Student: The target is a PemK/MazF family toxin from a type II toxin-antitoxin system of Lactobacillaceae, possibly just one domain of it.

Target sequence: MNLNERINQKNNDLDAWNIHKKELAESCIKKIENNALRGKKYPSCGQIYLTELGENIGYEINAPHPALIISKNIYNKTGTVIVAPISSGKIRNHKHLLKCQYILSSQKYPHYLSKDSVVKLDQMRCISVNRLKEYRGRVNSDDMERIKKRIKFVLDID

Starting minibinder, 73 residues: NDENKPLTPEQLSSFLNKLGLSPEDIDVVFEPKSAAPLAKVRAKIEKRMPTSSLTAAEKRRLIRALNRIERAV

Predicted complex (target, then binder):
Amino acid sequence: MNLNERINQKNNDLDAWNIHKKELAESCIKKIENNALRGKKYPSCGQIYLTELGENIGYEINAPHPALIISKNIYNKTGTVIVAPISSGKIRNHKHLLKCQYILSSQKYPHYLSKDSVVKLDQMRCISVNRLKEYRGRVNSDDMERIKKRIKFVLDID
Amino acid sequence: NDENKPLTPEQLSSFLNKLGLSPEDIDVVFEPKSAAPLAKVRAKIEKRMPTSSLTAAEKRRLIRALNRIERAV
Repeated sequence: MNLNERINQKNNDLDAWNIHKKELAESCIKKIENNALRGKKYPSCGQIYLTELGENIGYEINAPHPALIISKNIYNKTGTVIVAPISSGKIRNHKHLLKCQYILSSQKYPHYLSKDSVVKLDQMRCISVNRLKEYRGRVNSDDMERIKKRIKFVLDID
Repeated sequence: NDENKPLTPEQLSSFLNKLGLSPEDIDVVFEPKSAAPLAKVRAKIEKRMPTSSLTAAEKRRLIRALNRIERAV
């Protein structure tokens, strides 16, 4: 595919996402108007949801992915969450990238994962809870503690 | 028609979400601690299946998956 075709395909993907994004935004406004957004159970830190990440720019992750809730429960009640996307893609093994990639073994999580998966901590983002779709499972406390340490490292926090 | 294949974790999760199960109920199916909580969630599943969007084949696959999970408890 030549450069112009790649640009056209990207623009088409953005346009398609923008239609759906408007639907999500409208749904969210209606929920807020009816006090329906904040009256439900809230996502918890360590839960995994299929999440509509949308169509984004450059090396940002596109399309629906499972995503790990990494924000504290007290902040998950506001209508947004902070997530780290999960991919089954190949681990990039450059030294400086190893710390932002946390492996979830399918052998350890056979009930949630059909294959080994990677939590992409360099792709952390805040999203509306309206982007969260299907509940997919949860990470155990040991892995969550290790992930929290990796988050500190990625953000250069002592 | 792949009704004889075991459900993948993603397929099982999708069926349970289509039935409107909470994350807590789904956790019971995936990591059952004992038979009684699992039986309670199974009763919810069976109550909701007739009016769900699942096809007849999907319902049969789900029941087989639950039977397998119950045997493992």

How does it sit?

Tutor: All structures and binding effects here come from computation, not measurement. Two binder helices meet a target strand carrying Glu134 and Tyr135, and a loop spanning His111 to Ser114. On helix 1, Pro9 and Glu10 contact the loop, while Ser13, Ser14 and Asn17 hydrogen-bond to the strand. Helix 2, from Pro23 to Phe30, lies against Tyr135 and Tyr112 and forms salt bridges with Lys41 and Arg138. Each trial alters the parent, meaning the best design so far.

Student: The binder's Glu10 hydrogen-bonds to the side chain and backbone of the target's Ser114. What's E10Y likely to do to binding?

Tutor: Likely diminish it. Tyr10 rests against Arg136 and loses both bonds, while the binder's Pro9 and Asp27 each lose a loop contact. The ring seems a poor substitute for a carboxylate that holds the loop.

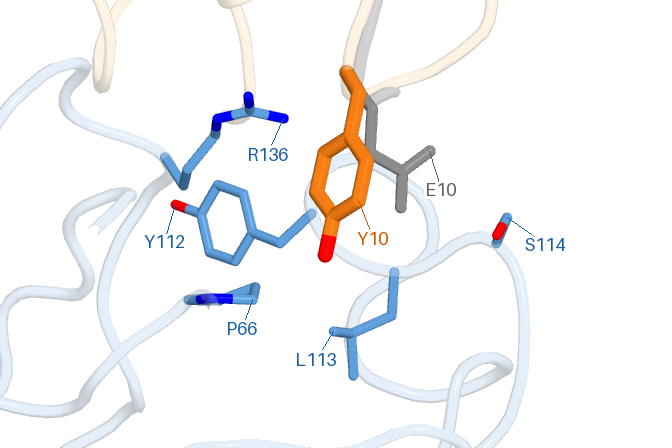
E10Y near Ser114 and Arg136, with the old side chain gray, the new one orange and target residues blue. Throughout, dashed lines are the polar contacts of just the one model drawn; some don't hold up in repeat predictions, and the text doesn't count them.

Student: Pro9 lies against target residues His111 to Ser114, Glu31 grazes His111 and Tyr112, and Asp25 and Ser34 have no lasting contact. Is P9A+D25E+E31Q+S34G a worse binder than the parent?

Tutor: Yes, it is predicted to bind worse. Ala9 no longer reaches Ser114, and Glu10 loses its bond to that residue's backbone. A looser hold on the loop may be responsible, though no replacement is isolated.

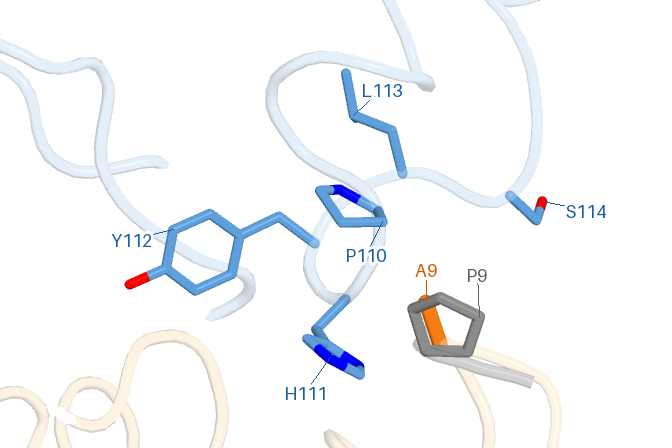
P9A beside target residues Pro110 to Ser114.

Student: Ser13 and Asn17 bond to the target's Tyr135 backbone, Glu24 pairs with Lys41, and Glu31 skims the loop. Would S13A+N17Q+E24L+E31M outcompete the parent?

Tutor: No, it would plausibly lose by a wide margin, and no reliable binding mode emerges. Disturbing several polar contacts together may be too much, but the blame cannot be divided.

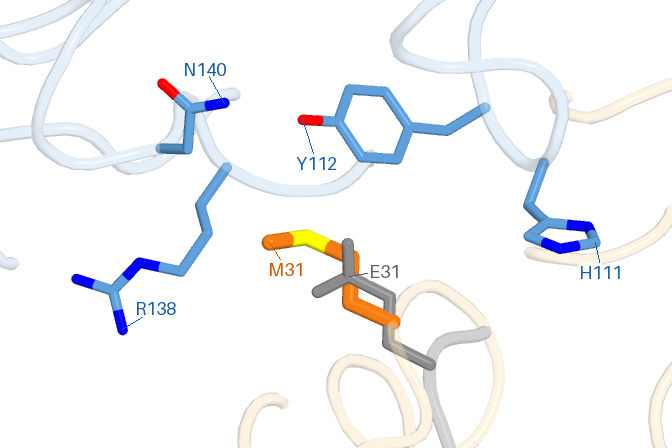
E31M near the target's His111, Tyr112 and Arg138.

Student: Take just Ser13, with its bond to the Tyr135 backbone. How does S13N affect binding strength?

Tutor: Predicted strength decreases. Asn13 keeps the bond, and the binder's Ser22 and Pro23 gain contacts with Lys41 and Gln47, but Pro9 and Glu10 lose part of their hold on the loop. The larger side chain may shift the binder.

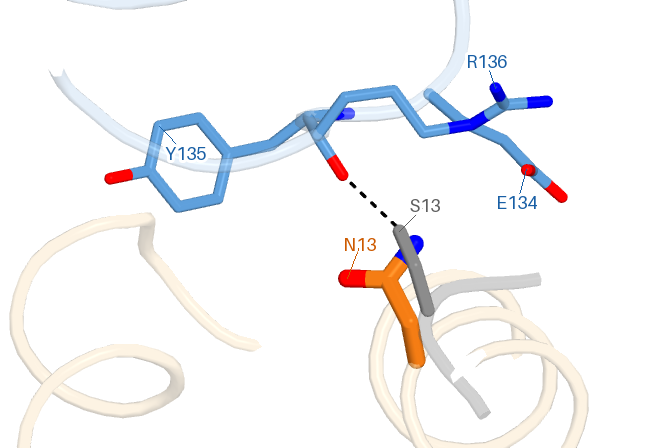
S13N beside the target's Glu134, Tyr135 and Arg136.

Student: Asp27 hydrogen-bonds to the target's Tyr112 and Tyr135, rests on the latter, and forms a salt bridge with Arg138. What's D27I likely to do?

Tutor: Likely diminish binding sharply; the variant cannot be placed with confidence. Isoleucine offers neither hydrogen-bond acceptors nor charge, presumably leaving three polar target groups without their partner.

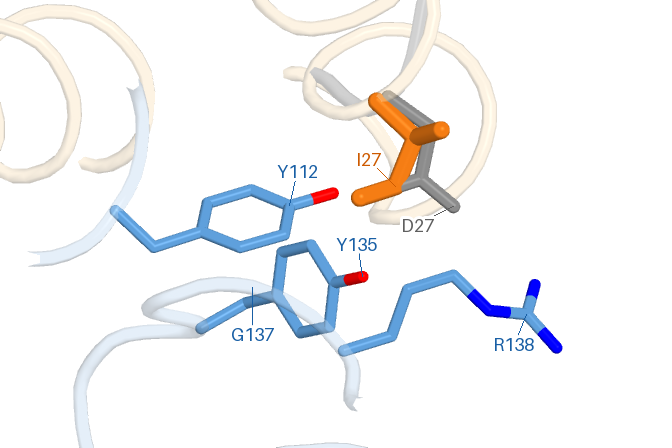
D27I laid onto the parent's pose, near Tyr112, Tyr135 and Arg138.

Student: Phe30 leans on the target's His111 and Tyr112. Does F30E make a worse binder?

Tutor: Yes, it is expected to bind far worse, with no dependable pose. Glutamate probably pays to shed its water against these rings while supplying little nonpolar surface.

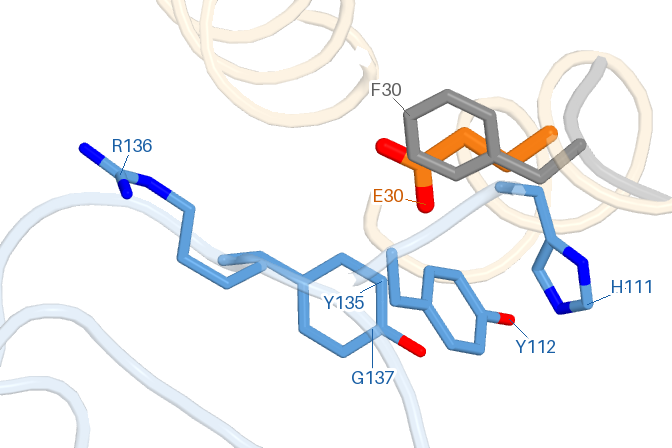
F30E laid onto the parent's pose, near His111 and Tyr112.

Student: Glu24 pairs with the target's Lys41, and Asp27 with Arg138 and both tyrosines. Would E24D+D27Q outcompete the parent?

Tutor: No, plausibly it would lose. Asp24 keeps its salt bridge, Gln27 still bonds to both tyrosines, and Glu31 gains a bond to Tyr112. But Gln27 merely rests against Arg138, so the missing charge is the likeliest cost.

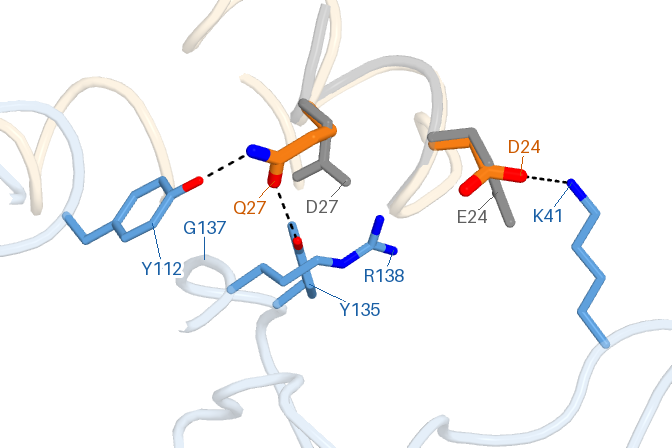
E24D+D27Q near the target's Lys41, Tyr112, Tyr135 and Arg138.

Student: Back to Phe30, against His111 and Tyr112. Identify the impact of F30M on binding strength.

Tutor: Computed strength increases, so this becomes the parent. Met30 packs against Tyr112, and the binder's Glu31 gains a hydrogen bond to the same tyrosine. Methionine is still nonpolar, and its flexibility may let it fit better than a rigid ring.

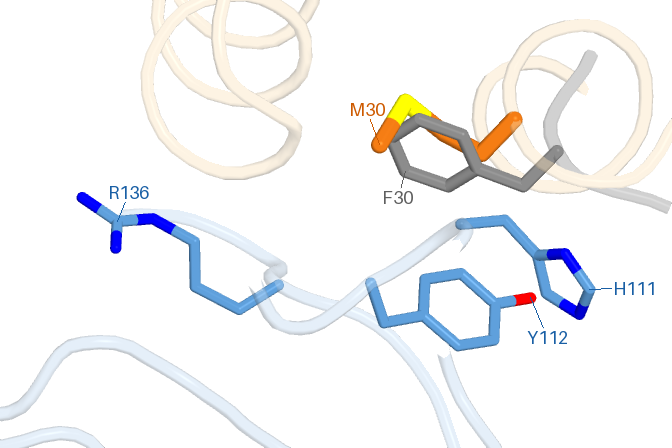
F30M near the target's His111, Tyr112 and Arg136.

Student: In this parent, Ser13 only brushes the target's Tyr135 and Arg136, and Ala57 on helix 4 has no regular contact. What's S13A+A57S likely to do to binding?

Tutor: Likely enhance it, and both replacements carry forward. Ala13 nestles against Arg136, while Ser57 stays off the target. Alanine is small and favors helices, making it the more plausible contributor, although the two are not separated.

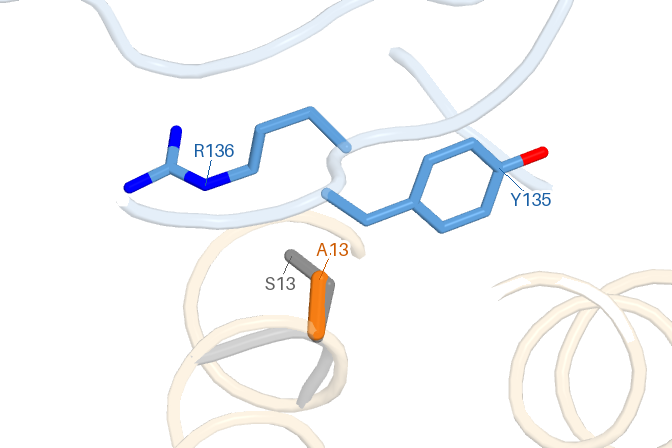
S13A beside the target's Tyr135 and Arg136.

Student: Ile26 sits against the target's Tyr135. Is the binder worse after I26V?

Tutor: Yes, far worse in the prediction. Val26 still touches Tyr135, while Glu31 loses its links to Tyr112 and Arg138. One carbon fewer may loosen the packing, but the contacts don't fully explain so large a drop.

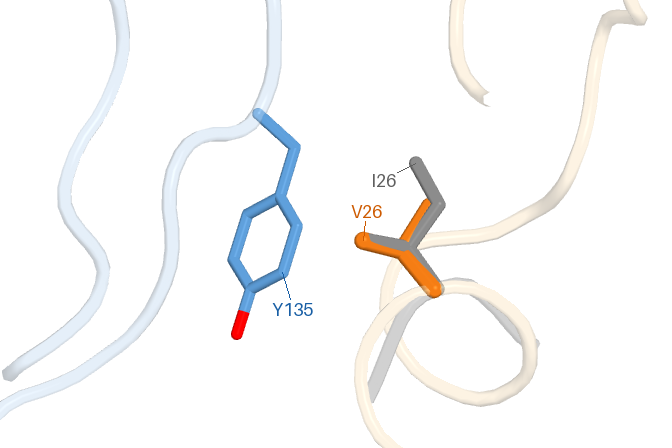
I26V beside the target's Tyr135.

Student: Glu10 holds the target's Ser114, Ile26 meets Tyr135, and Asp27 and Glu31 both engage Tyr112 and Arg138. Would E10D+I26V+D27G+E31T outcompete the parent?

Tutor: No, it would plausibly lose badly, with no trustworthy placement. I26V is already costly alone, and glycine at 27 removes the carboxylate and probably destabilizes the helix.

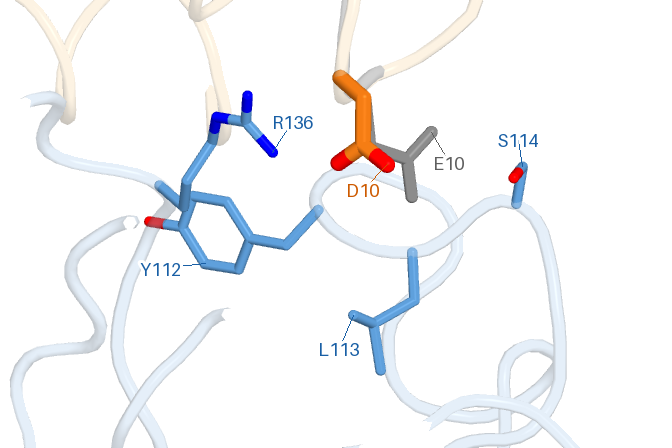
E10D laid onto the parent's pose, near Tyr112, Leu113 and Ser114.

Student: Phe15, on helix 1, makes no sustained target contact. What impact does F15A have on binding strength?

Tutor: Predicted strength is essentially unaffected, and the parent stays. Ala15 doesn't engage the target either, which likely explains the tolerance.

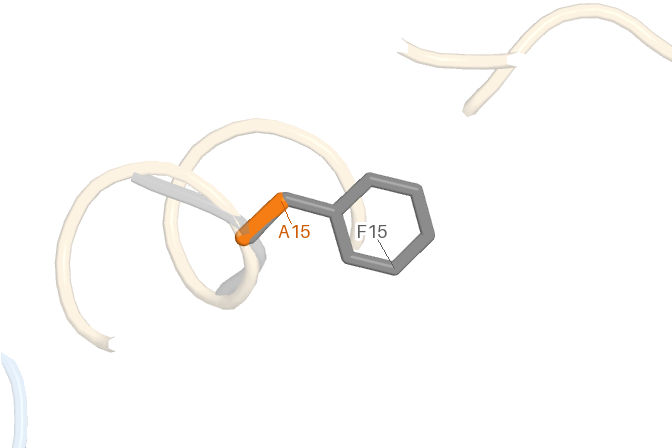
F15A, with no target residue close enough to draw.

Student: Asp2 and Asn4 in the opening loop, Asp25 on helix 2 and Ile69 on helix 4 all lack steady contacts. What's D2E+N4G+D25E+I69K likely to do to binding?

Tutor: Likely enhance it, and all four join the parent. Lys69 just grazes the target's His111, and the others stay clear. The contacts don't account for the gain. Glu31 even loses its links to Tyr112 and Arg138, so their loss alone probably doesn't explain I26V.

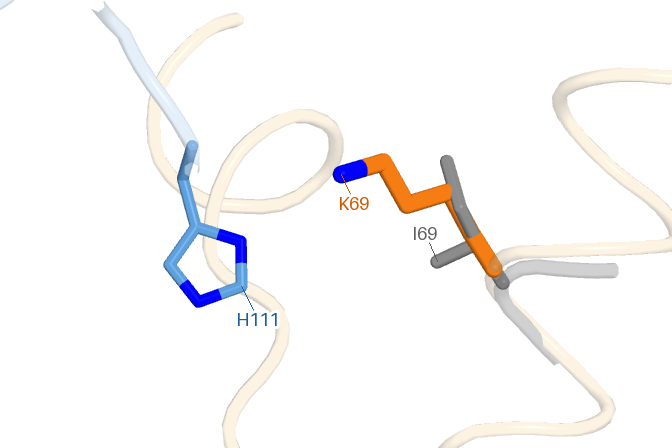
I69K near the target's His111.

Student: Met30 rests on the target's Tyr112 and bonds through its backbone to His111. Ser22 brushes Lys41, while Glu58 and Ala72 have no stable contact. Is S22E+M30K+E58Q+A72S a worse binder?

Tutor: Yes, it is modelled as far worse, without a convincing pose. Lys30 is the main suspect, since it puts charge where glutamate also fares poorly, but the other three could contribute.

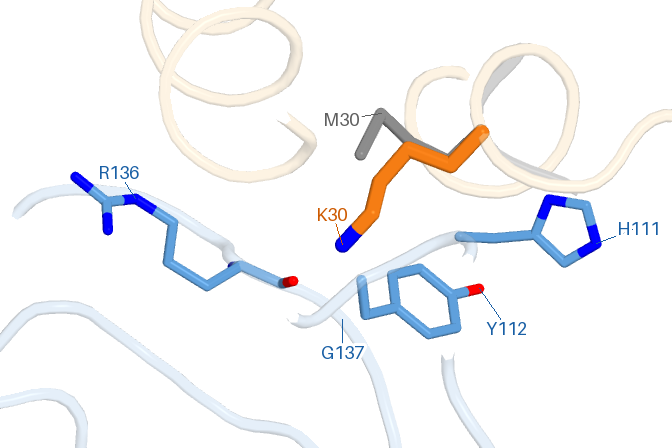
M30K laid onto the parent's pose, near His111, Tyr112 and Arg136.

Student: Pro23 and Ile26 flank the target's Tyr135, Asp27 links both tyrosines and Arg138, and Glu31 touches His111. Would P23E+I26V+D27G+E31K outcompete the parent?

Tutor: No, plausibly it would trail far behind; its position is left uncertain. Three residues around Tyr135 change together, probably dismantling that patch.

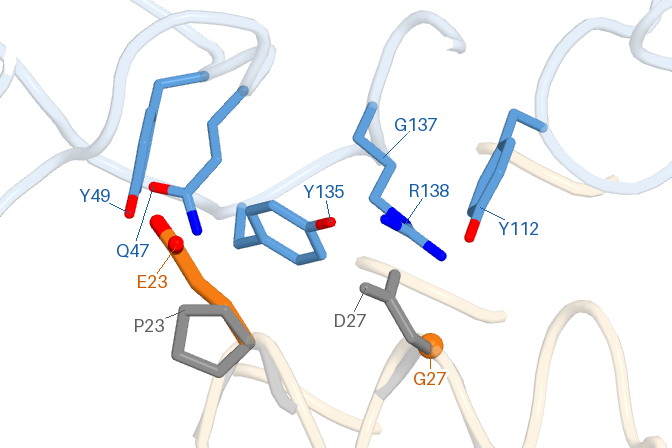
P23E+D27G laid onto the parent's pose, near Gln47, Tyr135 and Arg138.

Student: Thr8 and Ser22 lightly touch the target's Ser114 and Lys41, respectively. Asn17 meets Glu134 and the Tyr135 backbone, and Asp27 has its usual partners. Identify the impact of T8D+N17D+S22Y+D27N.

Tutor: Computed binding strength falls steeply, and no clear pose results. Asp17 would bring negative charge beside Glu134, while Asn27 gives up the charge facing Arg138. Either could matter.

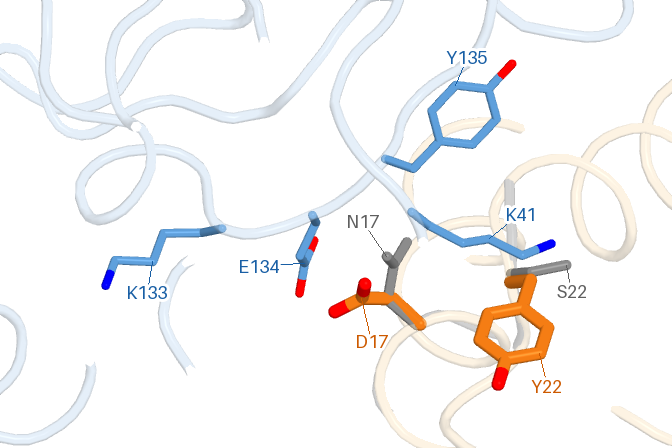
N17D+S22Y laid onto the parent's pose, near Lys41, Glu134 and Tyr135.

Student: Ala13 packs against the target's Arg136. What's A13Q likely to do to binding?

Tutor: Likely diminish it, even though Gln13 keeps that contact and adds a hydrogen bond to the Arg136 backbone. Together with S13N, this suggests that small size matters more here than hydrogen bonding.

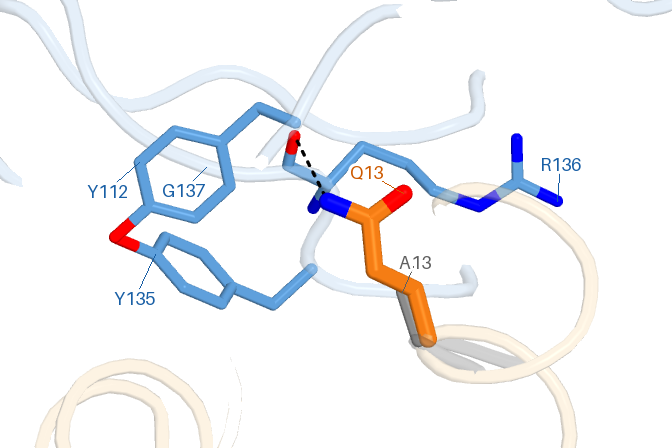
A13Q near the target's Tyr135, Arg136 and Gly137.

Student: Ile26 lies on the target's Tyr135, and Asp27 engages both tyrosines and Arg138. Is I26L+D27N a worse binder than the parent?

Tutor: Yes, it is predicted to be far worse, with no secure placement. Side-chain sizes barely change, which points to lost charge at 27, altered branching at 26, or both.

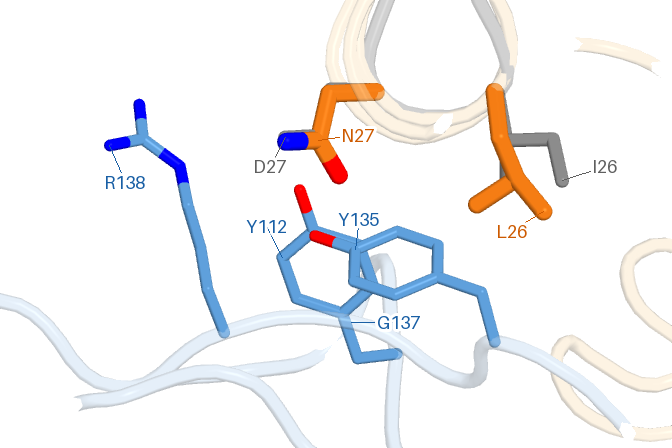
I26L+D27N laid onto the parent's pose, near Tyr112, Tyr135 and Arg138.

Student: Which design comes out best overall?

Tutor: The one carrying D2E+N4G+S13A+D25E+F30M+A57S+I69K. It is predicted to bind far better than the start, with a confidently modelled interface.

Final sequence: NEEGKPLTPEQLASFLNKLGLSPEEIDVVMEPKSAAPLAKVRAKIEKRMPTSSLTASEKRRLIRALNRKERAV

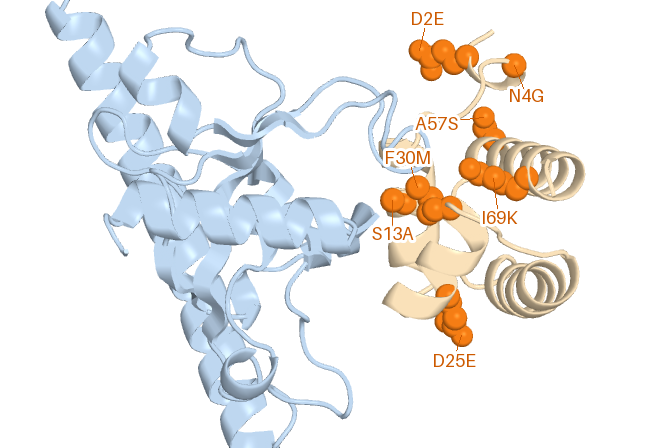
The final complex, with the target pale blue, the binder pale orange and side chains that differ from the start as orange spheres.

Student: So what does this target want from a binder?

Tutor: The predictions favor aspartate at 27, joining the target's Tyr112, Tyr135 and Arg138, and isoleucine at 26 against Tyr135. They favor a nonpolar residue at 30 on Tyr112, with methionine ahead of phenylalanine, a small one at 13 beside Arg136, and glutamate at 10 for Ser114. The binder's Pro9, Ser14, Asn17 and Pro23 also remain at the interface, though none is tested alone. Avoid neutralizing 27, shortening 26, placing charge at 30, enlarging 13 or putting tyrosine at 10.